Binder swaps against a bacterial FtsJ domain-containing ribosomal RNA methyltransferase

An aspartate stands out at this site, ending a largely hydrophobic strand of a bacterial FtsJ domain-containing ribosomal RNA methyltransferase. The binder is a 69-residue miniprotein. All structures and effects here come from computation, with nothing measured at the bench.

Target: MILYADEAIDIIVGDVSFISLREILPHAAENLMNTNTILIAMVKPQFEAGRHQVNKGIIKNDKVRRQILSDFEDWAKKYFVILDKKDSEVAGSKGNLERFYKLKLAKR

Starting binder: MKIPIKGKIKIDDKESEEELIKKLEKAIKPFKENKGGIKELFKFFIENLKGKNILFIDEDGNKVKIRIE

Predicted starting complex, target first:
């Protein structure tokens, strides 16, 4: 799909869950972005986790959180270059910190 | 395929980035309550919003496109 200049999307902001990211981000890369488009993803680690990595919605420990985010980053690099990342200053429900990612389309 | 612009925000060149962020938060409020750091996100990651088309996608897949003029 080709975006025209007046309808091009310059910035995409996604407030997404684990399932939503893996289903939405490839679509965004293929259909909504050009090389100038910046995608800001708000990743909630508890929603990226496998069943064994959480207990009642709480990430078991910081090592598990880092692994979840590393796995997300490895996956995301198939479609994007990670330009920057930052943990939110405000903890979410049950103390799980979100991480924000600044992404651009990967070449090829 | 086109995503229609649902809102337009005009900025005064003398307005601070904070004032623009407040306008953005108002524009997306019908789609999403302002929880979890939208202000922080724009302050940290976003520069030079004038003339930009911004697409917001919530976790349910709802889309809002906003033009900054």
């Amino acid at each position: 799909m080709i975006l025209y200049a007046d309808e091009a999307i310059d910035i995409i902001v996604g407030d997404v869950s684990f399932i939503s990211l893996r289903e939405i981000l490839p679509h965004a890369a293929e259909n909504l972005m050009n090389t100038n488009t910046i995608l800001i993803a708000m990743v909630k680690p508890q929603f990226e986790a496998g069943r064994h990595q959480v207990n009642k919605g709480i990430i078991k420990n910081d090592k598990v959180r880092r692994q979840i985010l590393s796995d997300f980053e490895d996956w995301a690099k198939k479609y994007f270059v990670i330009l920057d990342k930052k943990d939110s200053e405000v903890a979410g429900s049950k103390g799980n910190l979100e991480r924000f990612y600044k992404l651009k389309l990967a070449k090829r | 395929m086109k995503i229609p612009i649902k809102g337009k925000i005009k900025i005064d060149d003398k307005e601070s980035e904070e004032e623009l962020i407040k306008k953005l938060e108002k524009a997306i409020k019908p789609f999403k309550e302002n929880k979890g750091g939208i202000k922080e996100l724009f302050k940290f990651f976003i520069e030079n919003l004038k003339g930009k088309n911004i697409l917001f996608i919530d976790e349910d897949g709802n889309k809002v496109k906003i033009r900054i003029e």

The aspartate is target D15. The binder's second strand pairs with the target backbone from D10 to D15, while its second helix lies against target I40, M42 and F100. Each mutant is built on and compared with the reference, the best design so far, initially the starting binder. All swaps are in the binder.

I54L/I57K is predicted to diminish binding sharply. In the reference, these second-strand isoleucines rest on target I11 and I12, and binder I57 makes backbone hydrogen bonds with target V13 and D15. The mutant has no reliable placement. A charge against hydrophobic surface could be responsible, as could the loss of beta-branched side chains, which favor strands.

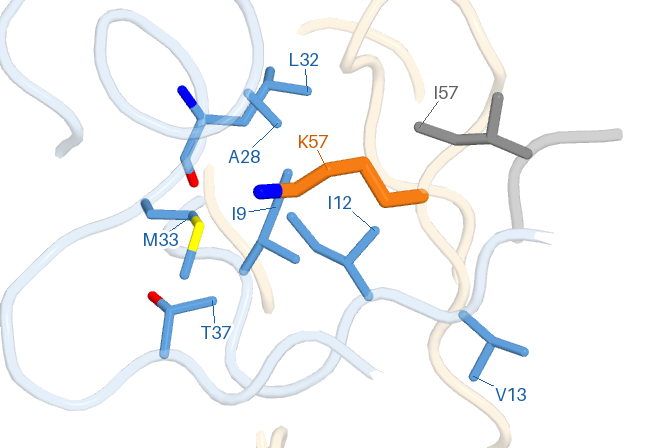
I57K laid onto the earlier design's pose near target I12 and V13, with the old side chain gray, the new one orange and target residues blue. These views use one predicted model apiece and draw its polar contacts as dashes; only those that persist from model to model count as bonds in the text.

K32Q/I46L leaves predicted binding about the same. Binder loop residue 32 trades its salt bridge with target D15 for simple contact, and loop residue 46 loses its hold on target I11. Neither interaction appears essential.

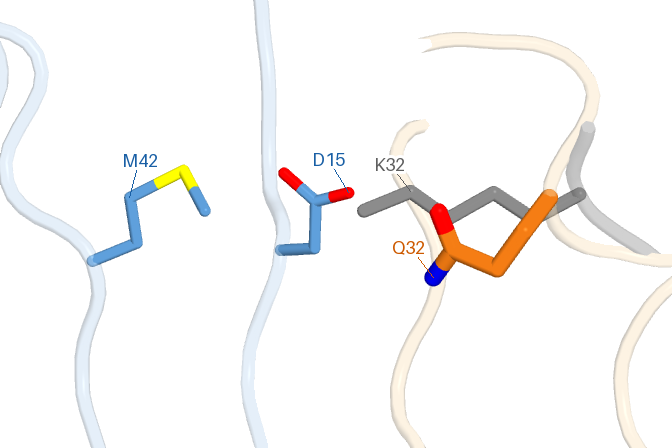
K32Q with target D15 and M42.

L55W/F56M is predicted to diminish binding greatly. Binder L55 normally sits against target I9 and I12 in the middle of the paired strand, and binder F56 covers target V13. No dependable pose remains. Tryptophan may be too large to let the backbones meet, though methionine may contribute.

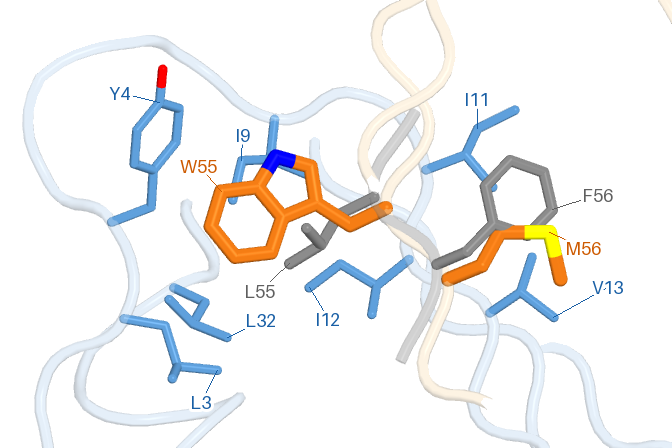
L55W/F56M with target I9, I11, I12 and V13.

With I54K/I57L, the prediction is again much diminished binding. The side chains that meet target I11 and I12 are replaced, and the model cannot place the binder with confidence. Moving the lysine to position 54 brings no rescue, but both this pair and I54L/I57K remove beta-branching from the strand, a possible shared cause.

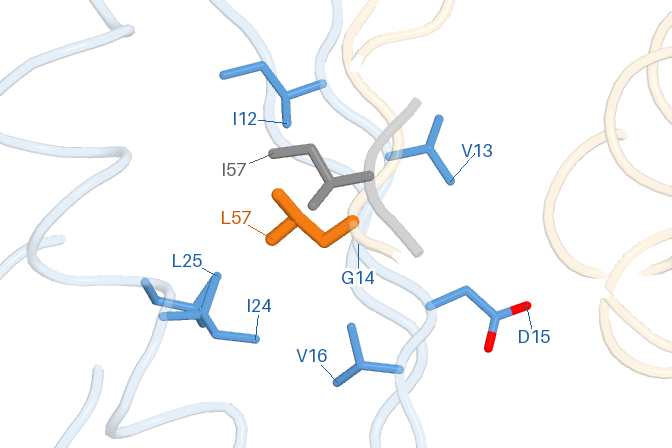
I57L with target I12, V13, D15 and I24.

G36K/F44L is predicted to boost binding and becomes the reference. In the second helix, lysine reaches target V90 where glycine had no lasting contact. Leucine at 44 keeps target K86 and exchanges target D84 for F100, plausibly a better partner for a hydrocarbon side chain. Binder K65 also gains a hydrogen bond to the backbone of target D6. The credit cannot be split between the swaps.

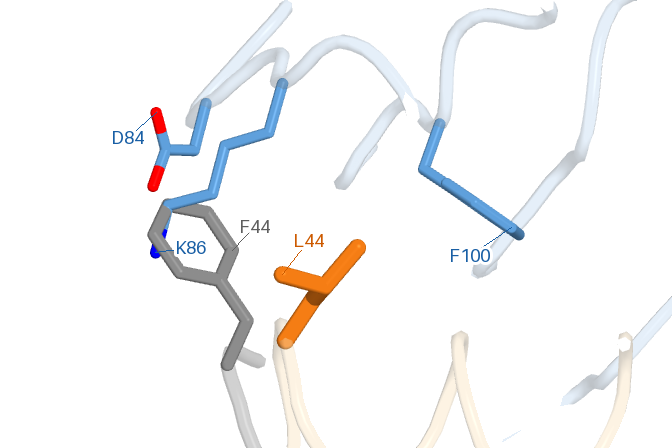
F44L with target D84, K86 and F100.

F56L/K63Q is predicted to diminish binding. Leucine still meets target V13, but third-strand residue 63 leaves target L32 and only grazes target M1 and L3. The binder shifts, and its K65 gives up hydrogen bonds to the backbone of target D6 and E7 for a salt bridge with E7. That exchange seems a poor one.

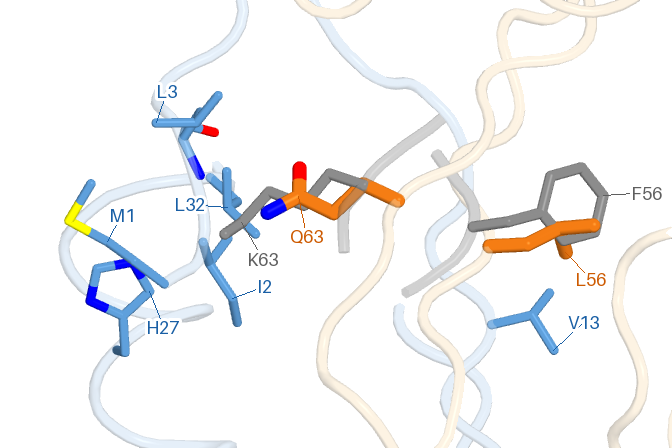
K63Q/F56L with target M1, L3, V13 and L32.

E40Y/K52L makes little difference to predicted binding. In the helix, glutamate's hydrogen bonds to target S88 and the E89 backbone give way to tyrosine contacts with target I40 and K86, while F100 stays in contact. On the strand, residue 52 keeps target D10 but loses I11, and binder K63 leaves target L32. Gains and losses may cancel.

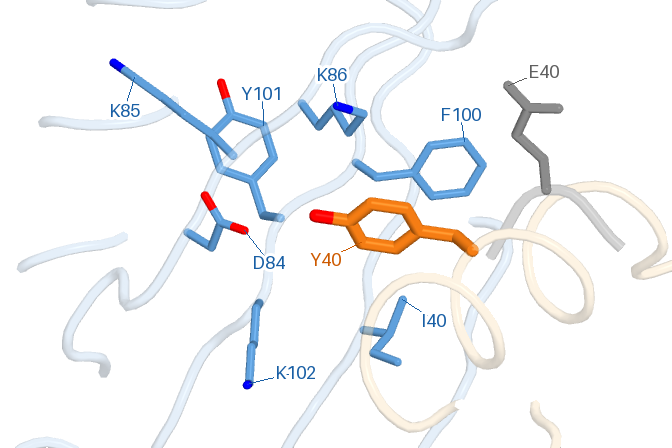
E40Y with target I40, K86 and F100.

N53D/F56L is predicted to diminish binding severely, leaving no trustworthy pose. In the reference, binder N53 pairs with target D10 and I11 and hydrogen-bonds to the backbone of target A5 and A8. Aspartate cannot donate side-chain hydrogen bonds and brings negative charge to an acidic stretch. Since F56L kept its contact with target V13 in another pairing, N53D is the likelier cause.

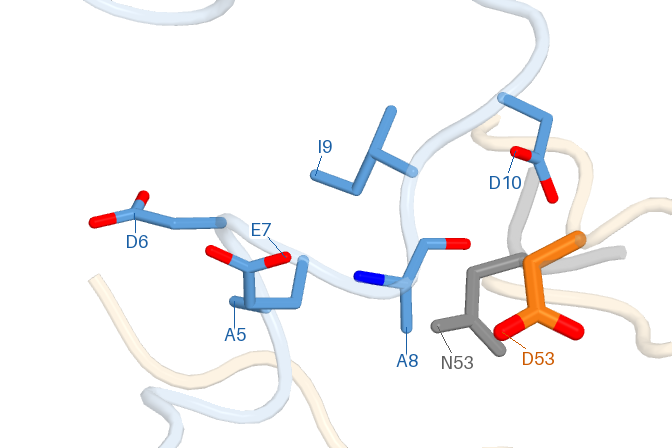
N53D with target A5 through D10.

For I3V/N53E, the model predicts diminished binding. Binder loop residue 3 is marginal both before and after. Glutamate at 53 preserves the strand pairing but loses the bonds to target A5 and A8. Binder K65 also loses target D6 and E7, and binder K63 loses target L32. This again suggests that an acid suits position 53 poorly, although the longer one still allows a pose.

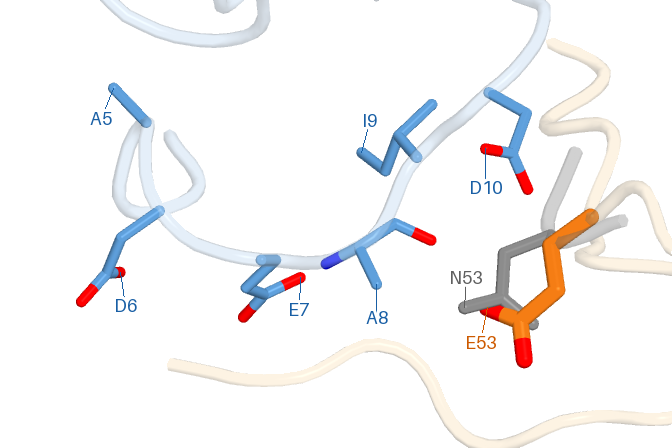
N53E with target A5 through D10.

Predicted binding is essentially unchanged by N34L/F45H. Helix residue 34 goes from resting on target D15 to brushing V13, G14 and D15. Loop residue 45 gives up target I40, D84 and F100 and scarcely reaches K102, while binder E33 approaches the like charge of target D15. The contacts do not explain why these losses cost so little.

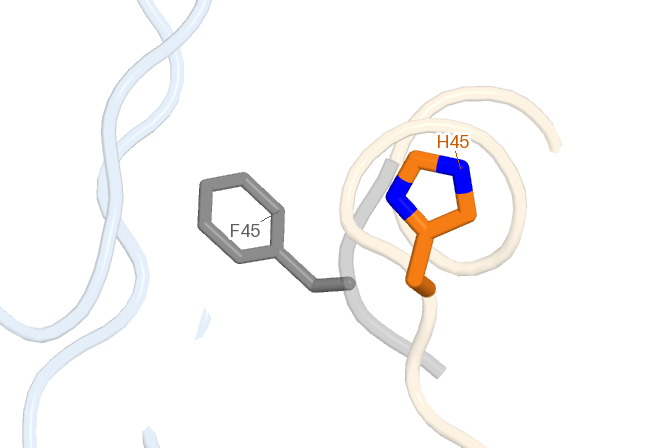
F45H, with the old binder laid onto the new pose and no target residue close enough to draw.

F45A/L55V is predicted to diminish binding. Alanine, like histidine, retains only a faint contact with target K102. Valine at 55 keeps the backbone pairing and target I9 but falls short of I12 and L32, while binder I46 picks up target I38. Because losing the F45 contacts was tolerated before, the shorter side chain at 55 is the stronger suspect.

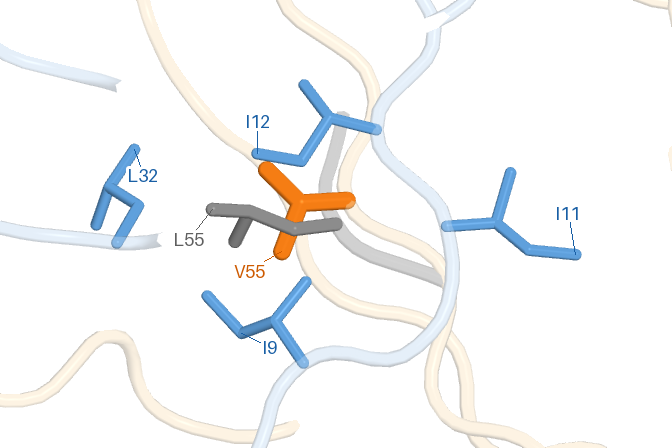
L55V with target I9, I11, I12 and L32.

K8R/E40G is predicted to boost binding and is carried forward as the reference. Arginine on the first strand forms a salt bridge with target D6, where lysine had no steady partner. Glycine at 40 drops the bonds to target S88 and E89 and barely reaches I40 and F100. Nearby, binder K43 gains target F100 and a hydrogen bond through its backbone to target K86, and binder L44 gains target Y101. Binder L41 and F45 lose target I40, and F45 also loses K102. The salt bridge, a resettled helix or both could explain the gain.

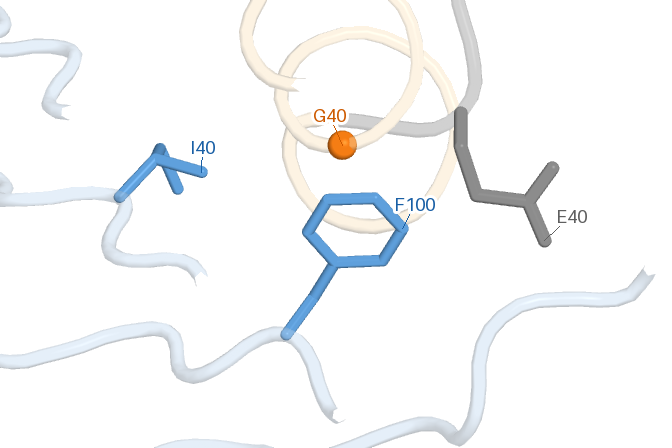
E40G, with the old binder laid onto the new pose, beside target I40 and F100.

L55F/R67Y is predicted to diminish binding heavily, and the binder finds no convincing position. Binder R67, on the third strand, only skims target A5 and D6 in the reference, whereas L55 lies on target I9 and I12. As with tryptophan, crowding at 55 is a reasonable inference.

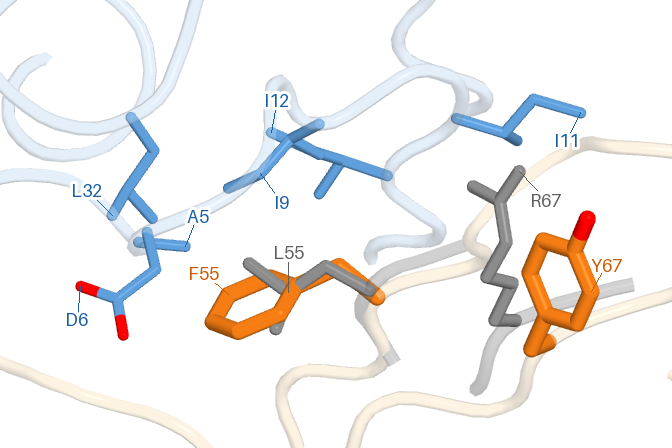
L55F/R67Y with target A5, D6, I9 and I12.

Under I54Y/L55Y, predicted binding is greatly diminished. Two rings replace the aliphatic side chains against target I9, I11 and I12, and no pose is credible. Every aromatic tried at 55 gives this result, though always alongside another swap.

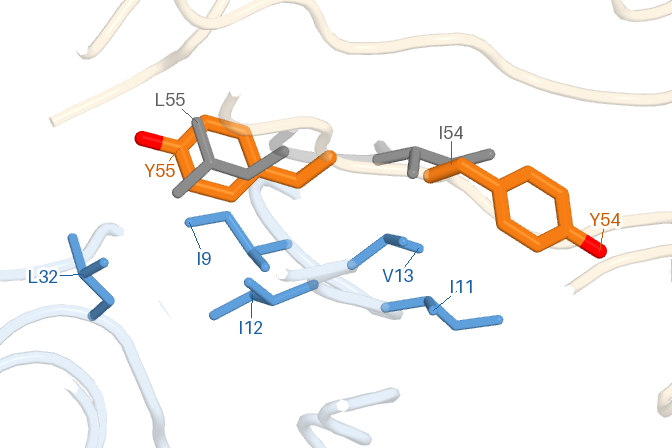
L55Y/I54Y with target I9, I11 and I12.

D58E/E59Y is also predicted to diminish binding steeply. In the reference, binder D58 ends the strand with a light touch on target D15, and loop residue E59 contacts target V16 and F18 and hydrogen-bonds to S17. The mutant cannot be placed reliably. It may distort the binder's turn, but the contacts do not settle the cause.

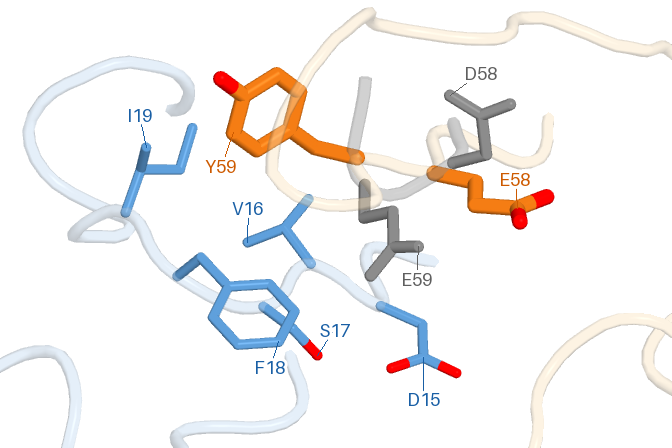
E59Y/D58E with target D15 through I19.

G37L/K43M is predicted to boost binding and takes over as the reference. Leucine in the helix lies against target V13, D15 and M42, apparently filling space that glycine left empty. Methionine rests on target K86, giving up lysine's hydrogen bond there, its salt bridge with target E89 and its contact with F100. Binder E33 gains target M42 and a salt bridge with target K44, despite nearing D15. Binder E59 loses target S17, and binder K63 loses target L32. The added hydrophobic contact may outweigh these losses, though neither swap is tested alone.

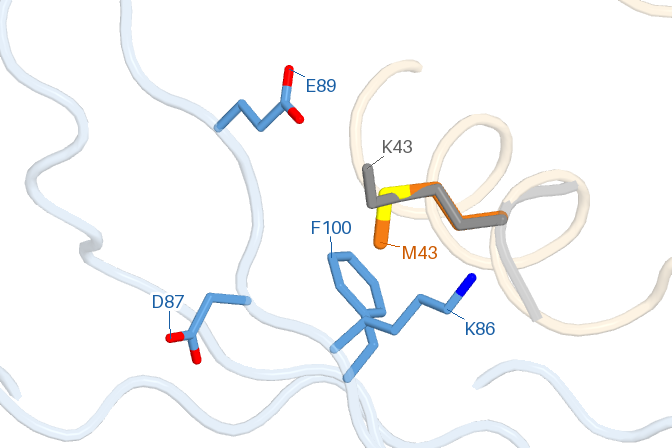
K43M with target K86, E89 and F100.

G7R/E59A has no appreciable effect on predicted binding. First-strand residue 7 has no stable target contact in either form. Alanine at 59 still meets target D15, shedding both a like-charge encounter with it and a salt bridge with target K44. Those changes may offset each other.

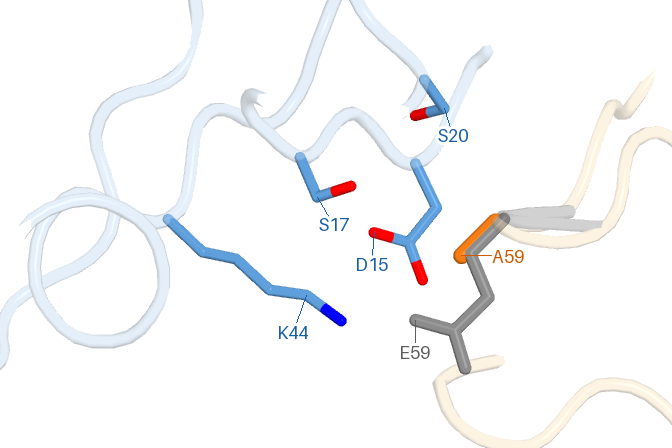
E59A with target D15, S17 and K44.

The best design combines K8R/G36K/G37L/E40G/K43M/F44L. It is predicted to bind far better than the starting binder, with a confidently modelled interface.

Final binder: MKIPIKGRIKIDDKESEEELIKKLEKAIKPFKENKKLIKGLFMLFIENLKGKNILFIDEDGNKVKIRIE

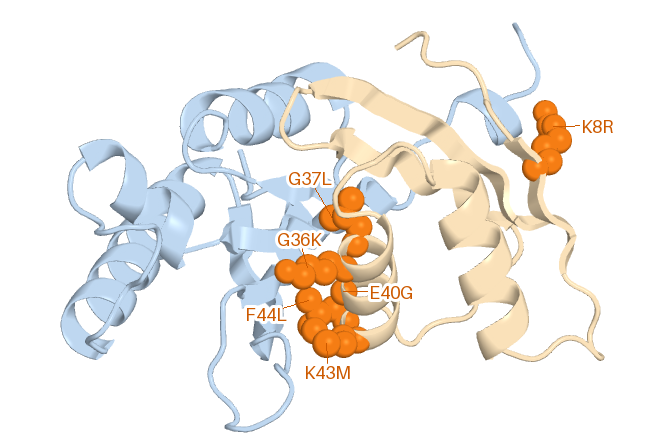
The final complex, with the target pale blue, the binder pale orange and side chains that differ from the start as orange spheres.

The predictions favor a binder whose residues 53 to 57 pair with the target backbone from D10 to D15. They favor asparagine at 53 for hydrogen bonding to the target's A5 and A8 backbone, isoleucine at 54 against target I11, leucine at 55 against I9 and I12, phenylalanine at 56 over V13, and isoleucine at 57 against I12 and I24.

Around that strand, the preferred design has leucines at 37 and 41 over target V13 and its neighbors, leucine at 44 against target I40 and F100, and methionine at 43 on target K86. Basic residues meet the acidic rim: binder R8 pairs with target D6, K36 with target E98, and K65 with the backbone of D6 through A8. Binder positions 32, 40, 45 and 46 look more forgiving. Since the swaps come in pairs, individual preferences are inferences, but the predictions argue against acids at 53, aromatics or a shorter side chain at 55, replacing the isoleucines at 54 and 57 together, and the D58E/E59Y combination.